Client: Which surface of the target does the nanobody cover?

Consultant: The target is a membrane-associated protein from Burkholderiales, possibly just one domain of it. The modelled site spans parts of its helices, the neighbouring strands and the loops that join them. Structures and outcomes here are computed rather than measured, so every call on binding is a prediction.

Client: Here is the target sequence: MTAKTFKLVTIYCEAVLESRVIEVFDRLGIVGYTVTECRGRGTHGVRSGNWRMSANVRIEVMCDVDTSDRLNEALMPYDRDYGLLVVRSDVEVLN

And here is the starting nanobody: QVQLQESGGGLVQAGGSLRLSCAASGNTSNIFLMGWYRQAPGKEREFVAAINLFGSTKYADSVKGRFTISRDNAKNTVYLQMNSLKPEDTAVYYCASSARKYWGQGTQVTVSS

Computed backbone of the complex, before any changes:
């Protein structure tokens, strides 16, 4: 059996945007994701009130390449203007 | 390219059951997400259920508790078990994959009162 290669889409955003991202997931029929509370400093400037390490989230979705493309397309209205970063990496499912 | 083929539709009395199948063929090695949508005459296509490679599922509120989605990864096939059918479930049911990039041709489900 050839190992299957999939994509891991990782979305970084302020916690207030989490519900908007989930709405996109619902529209696309995406199921199965992980949300992790986190802290960070972005290259797009300082978020207001974020000096106290207030809520940011990392949202991870494992999916196929076609789904990852559609997800990125759907998230474009939120990316640079709202401090949303979308990255994609290759992963192998080992089990 | 992925091809999706639905089967299992038909006419059934209210309260009855049907099981739909969707077989995927073509370049199937990377299909992570599969699901079902439906379209009643004069209405927009709506989400019914989805399942990913690990078995995580999501259902529309209108079908929760009555419909069950499952998949057989060895056969690249997804199933929709529809119980306690209502006339409101009458629609063409479509299989979709990869966040609605690929669609089947649809199978008609008609629930008579």
């Amino acid at each position: 059996m050839t190992a299957k290669t999939f994509k891991l889409v990782t979305i970084y955003c302020e916690a207030v945007l989490e519900s908007r991202v989930i709405e996109v997931f619902d529209r696309l029929g995406i199921v199965g994701y992980t949300v992790t509370e986190c802290r960070g400093r972005g290259t797009h400037g300082v978020r207001s009130g974020n000096w106290r390490m207030s809520a940011n989230v990392r949202i991870e979705v494992m999916c196929d390449v076609d789904t990852s493309d559609r997800l990125n397309e759907a998230l474009m209205p939120y990316d640079r203007d709202y401090g949303l970063l979308v990255v994609r990496s290759d992963v192998e499912v080992l089990n | 390219q992925v091809q999706l083929q639905e089967s299992g539709g038909g006419l059934v009395q209210a309260g009855g059951s049907l099981r739909l199948s969707c077989a995927a063929s073509g370049n199937t090695s990377n299909i992570f997400l599969m699901g079902w949508y439906r379209q009643a005459p004069g209405k927009e296509r709506e989400f019914v259920a989805a399942i990913n490679l690990f078995g995580s599922t999501k259902y529309a509120d209108s079908v929760k508790g009555r419909f069950t989605i499952s998949r057989d990864n060895a056969k690249n096939t997804v199933y929709l078990q529809m119980n306690s059918l209502k006339p409101e479930d009458t629609a063409v049911y479509y299989c979709a994959s990869s966040a609605r990039k690929y669609w089947g041709q649809g199978t008609q489900v008609t629930v008579s009162s």

Numbering runs sequentially along each chain, with no antibody scheme. In the first trial, is the nanobody with K to E at position 101 predicted to bind more strongly?

Consultant: No, it appears to bind more weakly. This substitution reverses a charge in CDR3, but neither version settles into a reliable pose, so contacts cannot explain the loss. The starting design remains the parent sequence, the best so far, against which each trial is compared.

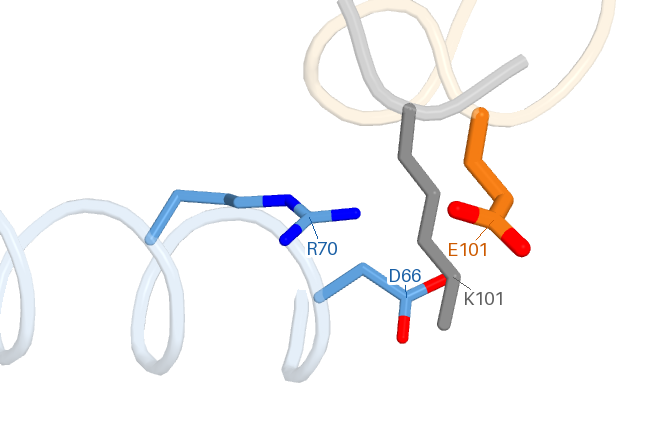
K to E at position 101 near target D66 and R70, with the old side chain gray, the new one orange and target residues blue. In every panel, a dashed line is a polar contact in that particular model; the description keeps to bonds found in a majority of the models.

Client: How does K to R at position 101 change the predicted affinity?

Consultant: Probably lowers it. Arginine keeps the positive charge, so charge alone seems not to account for the preference for lysine. The pose is again too uncertain to say more, and K101 stays.

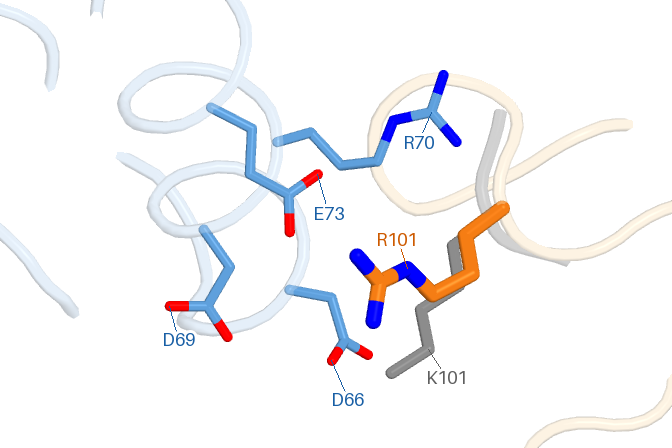
K to R at position 101, with target D66, D69, R70 and E73.

Client: Would R to Q at position 100 help or hurt the modelled interaction?

Consultant: Help. A credible pose now emerges, in which CDR3 residue Q100 hydrogen-bonds to the backbone of target R27 and, through its own backbone, to target R70. A neutral amide plausibly suits a spot near those arginines better than another positive charge does. Q100 joins the parent sequence.

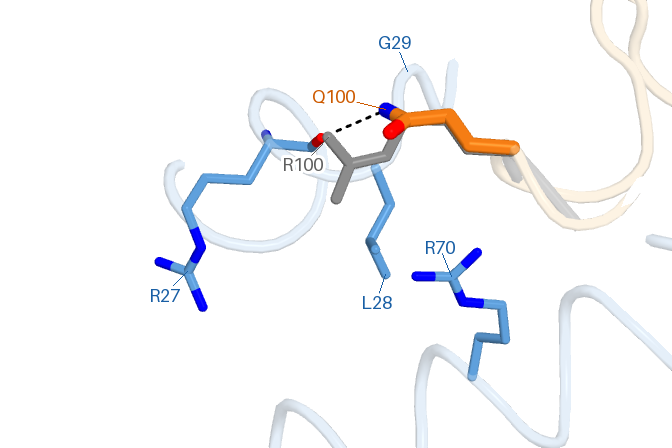
R to Q at position 100, with target R27, L28, G29 and R70.

Client: Say we combine L to Y at position 53 with S to N at position 98. Gain, loss, or no real change in predicted binding?

Consultant: Gain. In CDR2, L53 rests on target F6, while the larger Y53 also reaches target K4. In CDR3, S98 hydrogen-bonds to target D64, while N98 bonds to and lies against both D64 and D66.

Elsewhere, the backbone of binder S29 gains a bond to K4, though binder F32 loses its backbone bond to D64 and binder Y102 its bond to D66. Both substitutions are carried forward, and this trial cannot divide the credit.

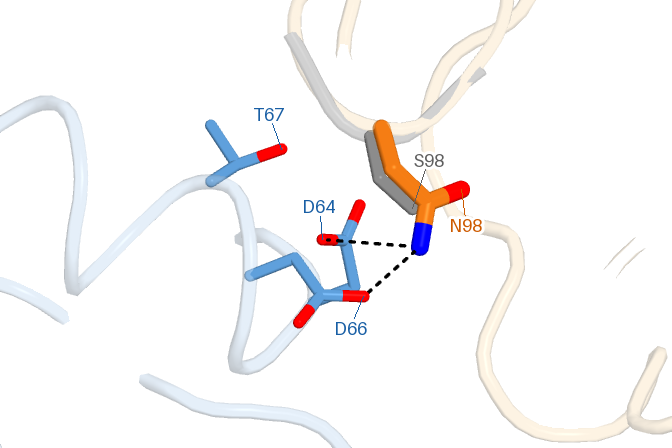
S to N at position 98, with target D64, D66 and T67.

Client: What's the predicted verdict on F to E at position 32?

Consultant: Indifferent: no real change. Either side chain at this CDR1 position lies against target F6, M62, C63 and D64. E32 adds a backbone hydrogen bond to D64 but brings its negative charge close to that aspartate. Binder F54 gains contact with F6, while binder N52 loses a bond to the backbone of target V31. These effects may cancel, and the parent sequence keeps F32.

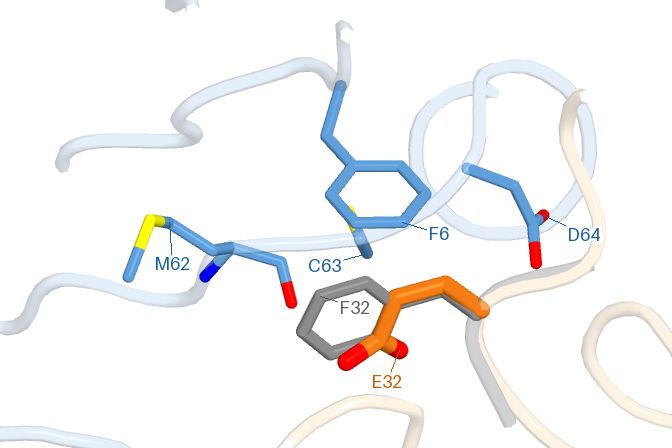
F to E at position 32, with target F6, M62, C63 and D64.

Client: Is the variant with L to N at position 33 predicted to bind more strongly?

Consultant: Yes, it appears to. In CDR1, L33 sits against target G29, I30 and V31, whereas N33 only grazes those residues and C63, D64 and T67. Looser contact does not readily explain a gain, though a polar side chain may be more comfortable beside the loop's backbone. N33 enters the parent sequence.

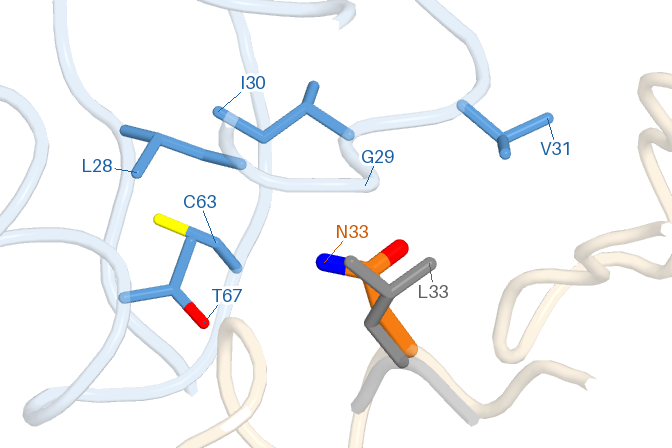
L to N at position 33, with target L28, G29, I30, V31, C63 and T67.

Client: With N33 in place, how does F to E at position 32 change the predicted affinity?

Consultant: Probably raises it. As before, E32 keeps the phenylalanine's contacts and adds the backbone bond to target D64, despite the nearby like charge, and binder F54 meets target F6. This time binder N33 also gains a hydrogen bond to target T67, while binder N98 gives up its bond to D64.

The parent sequence differs from the earlier attempt only at position 33, which suggests that the value of E32 depends on its neighbour. E32 is kept.

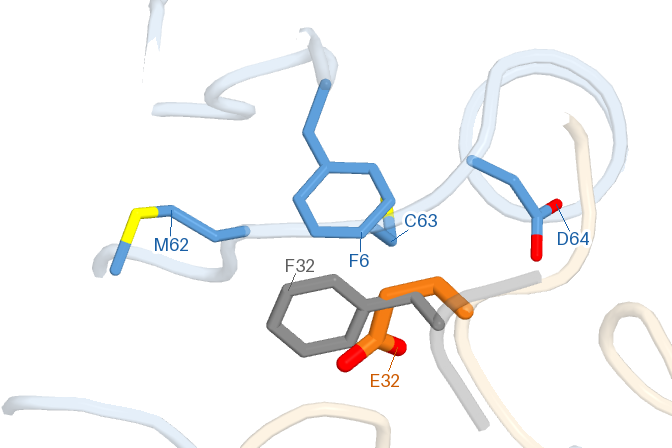
F to E at position 32, with target F6, M62, C63 and D64.

Client: Would N to P at position 98 help or hurt in the model?

Consultant: Hurt, badly. N98 nestles against target D64 and D66 and hydrogen-bonds to D66, but with proline no dependable pose remains. Proline cannot donate a hydrogen bond and it restricts the backbone, and either could unsettle CDR3. N98 stays.

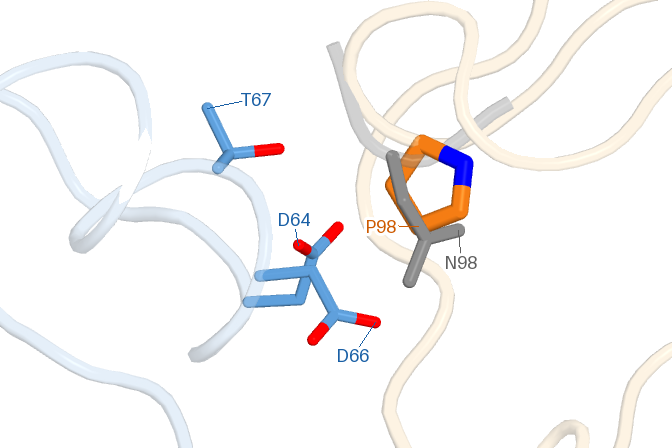
N to P at position 98, with target D64, D66 and T67.

Client: Say we put in A to V at position 99. What happens to predicted binding?

Consultant: A large loss. In CDR3, A99 fits against target T67 and R70, and its backbone hydrogen-bonds to both. Valine adds contact with target L28 but loses the T67 bond. Binder N33 switches its bond from T67 to the backbone of target G29, and binder Q100 lets go of target R27. The branched side chain probably forces its surroundings to shift, so A99 is retained.

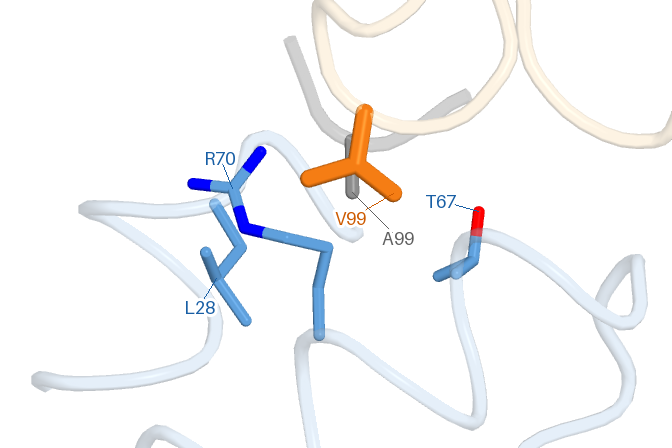
A to V at position 99, with target L28, T67 and R70.

Client: What's the predicted verdict on Y to T at position 53?

Consultant: Strongly unfavorable: much weaker binding. Y53 spans target K4 and F6, but the short threonine reaches only F6. In CDR1, binder S29 loses its backbone bond to K4 and binder N30 its bond to target D66. The broad ring may therefore help seat the adjacent loop as well. The parent sequence keeps Y53.

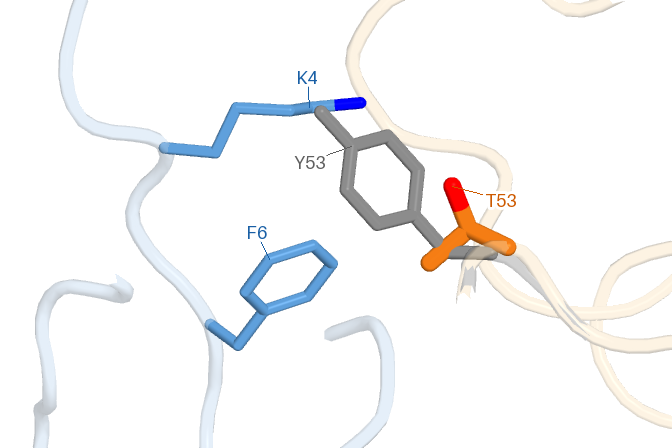
Y to T at position 53, with target K4 and F6.

Client: Is the variant with N to E at position 52 predicted to bind more strongly?

Consultant: No, it appears to bind far more weakly. Both residues at this CDR2 position touch target V31, and glutamate even adds a hydrogen bond to the backbone of target G32. However, binder A99 no longer rests on target R70. The contacts hardly explain so large a drop, although placing a charge against a valine could be costly. N52 stays.

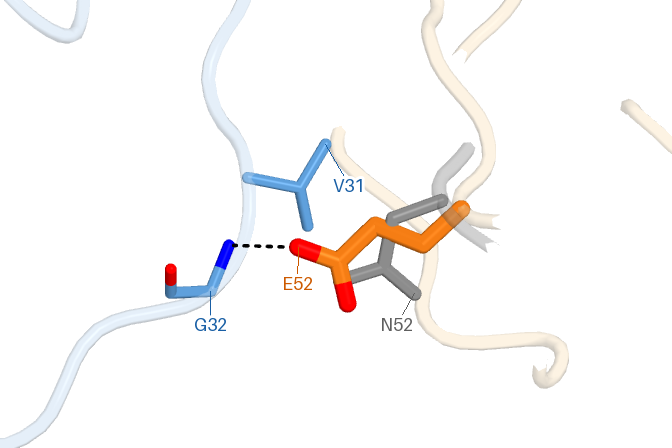
N to E at position 52, with target V31 and G32.

Client: How does F to M at position 54, together with Q to T at position 100, change the predicted affinity?

Consultant: Probably lowers it. In CDR2, F54 covers a hydrophobic patch formed by target F6, M62 and V93, of which methionine retains only M62. T100 merely brushes target R27, L28 and R70, without glutamine's bond to the R27 backbone. Binder A99 also loses its packing against R70. Either substitution could be responsible, and neither is kept.

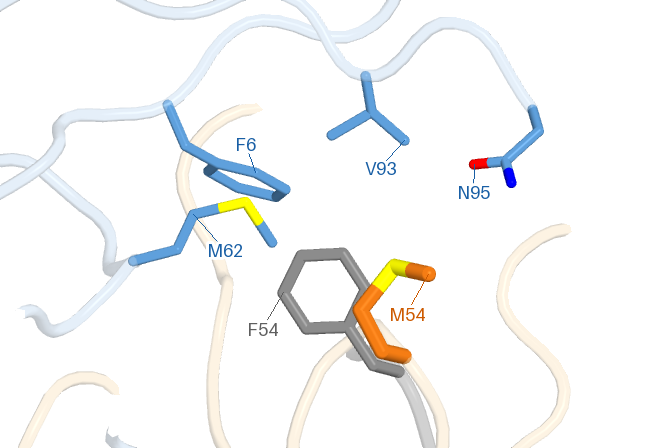
F to M at position 54, with target F6, M62, V93 and N95.

Client: Would A to S at position 99 help or hurt the modelled interaction?

Consultant: Neither, really. Serine keeps the backbone bond to target R70, hydrogen-bonds to target T67 and the backbone of target L28, and lies against L28 and T67 rather than T67 and R70. The backbone of binder Q100 also gains a bond to R70. Serine seems small enough to fit, but its new bonds may only repay the cost of removing water from a hydroxyl. A99 remains.

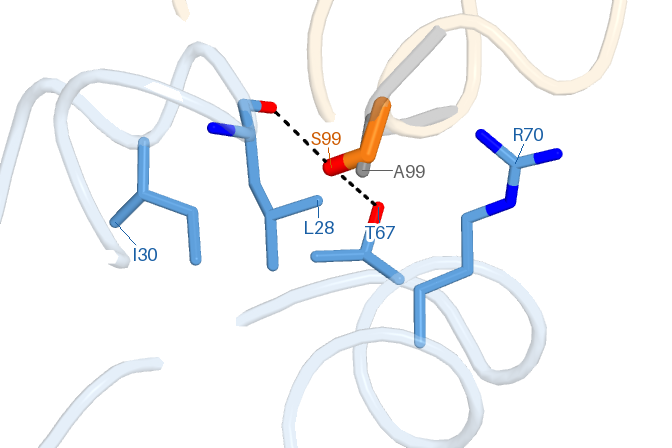
A to S at position 99, with target L28, I30, T67 and R70.

Client: Say we try A to M at position 99. Gain, loss, or no real change in the prediction?

Consultant: Loss, and a large one. Methionine touches target L28, T67 and R70 but lacks alanine's backbone bonds. Binder T28 gains a backbone bond to target K4 and binder S56 meets target V31, yet binder S29, N30 and E32 lose their bonds to target K4, D66 and D64, respectively. Extra bulk here seems to displace even CDR1. The parent sequence is unchanged.

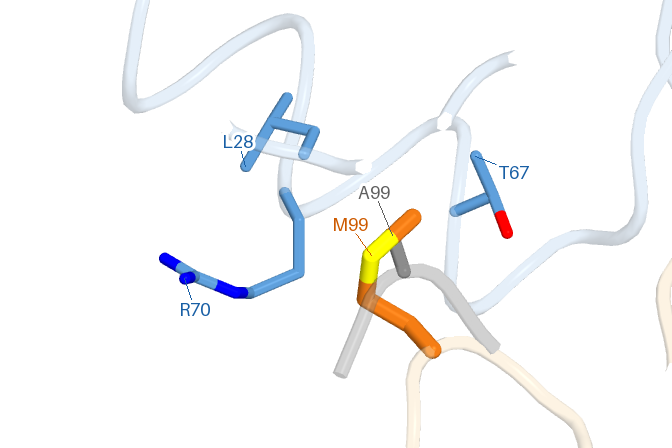
A to M at position 99, with target L28, T67 and R70.

Client: What's the predicted verdict on Y to L at position 53 combined with A to M at position 99?

Consultant: Very unfavorable. Y53's contacts with target K4 and F6, and A99's with target T67 and R70, give way to a model with no trustworthy pose. M99 alone is already predicted to do heavy damage, so this says little about leucine itself. Neither substitution is adopted.

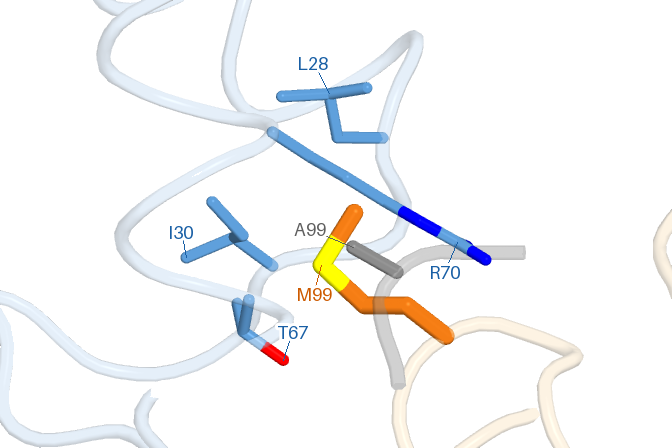
A to M at position 99, with target L28, I30, T67 and R70.

Client: Is the variant with A to E at position 99 predicted to bind more strongly?

Consultant: No, it appears far weaker. Glutamate might seem a natural partner for target R70, but alanine's snug fit against T67 and R70 is replaced by an uncertain pose. Since valine and methionine also fare badly while serine is tolerated, size is the likely limit. A99 stays.

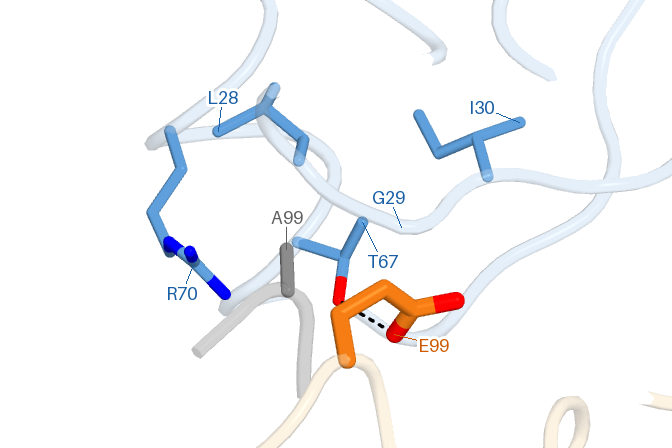
A to E at position 99, with target L28, G29, I30, T67 and R70.

Client: Which design comes out best overall?

Consultant: The one carrying E32, N33, Y53, N98 and Q100. It has a confident modelled interface and is predicted to bind far better than the start.

Its sequence is: QVQLQESGGGLVQAGGSLRLSCAASGNTSNIENMGWYRQAPGKEREFVAAINYFGSTKYADSVKGRFTISRDNAKNTVYLQMNSLKPEDTAVYYCASNAQKYWGQGTQVTVSS

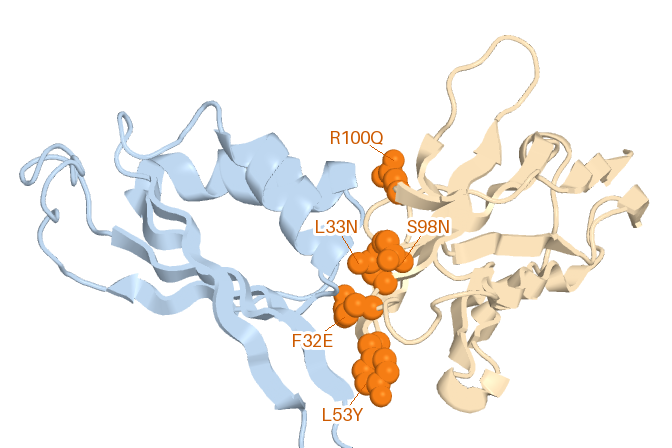
The whole final complex, with the target pale blue, the binder pale orange and side chains that differ from the start as orange spheres.

Client: So what does this target want from a binder?

Consultant: On the strands, the predictions favor aromatic side chains: binder Y53 across target K4 and F6, and binder F54 over target F6, M62 and V93, though F54 is never changed alone.

Around target D64, D66 and T67, they favor polar partners. Binder N30 and N98 hydrogen-bond to D66 and binder N33 to T67, while E32 helps only alongside N33. Binder K101 forms a salt bridge with D66, and binder K58, which no trial alters, forms one with target D26.

Beside target T67 and R70, the predictions favor alanine or serine at binder position 99, followed by a neutral glutamine at 100 that reaches the backbone of target R27. They argue against anything bulkier at 99, proline at 98, threonine at 53 and glutamate at 52, and, on less certain poses, against glutamate or arginine at 101. An added contact is no assurance of better predicted binding, especially when it disturbs the hydrogen bonds around it.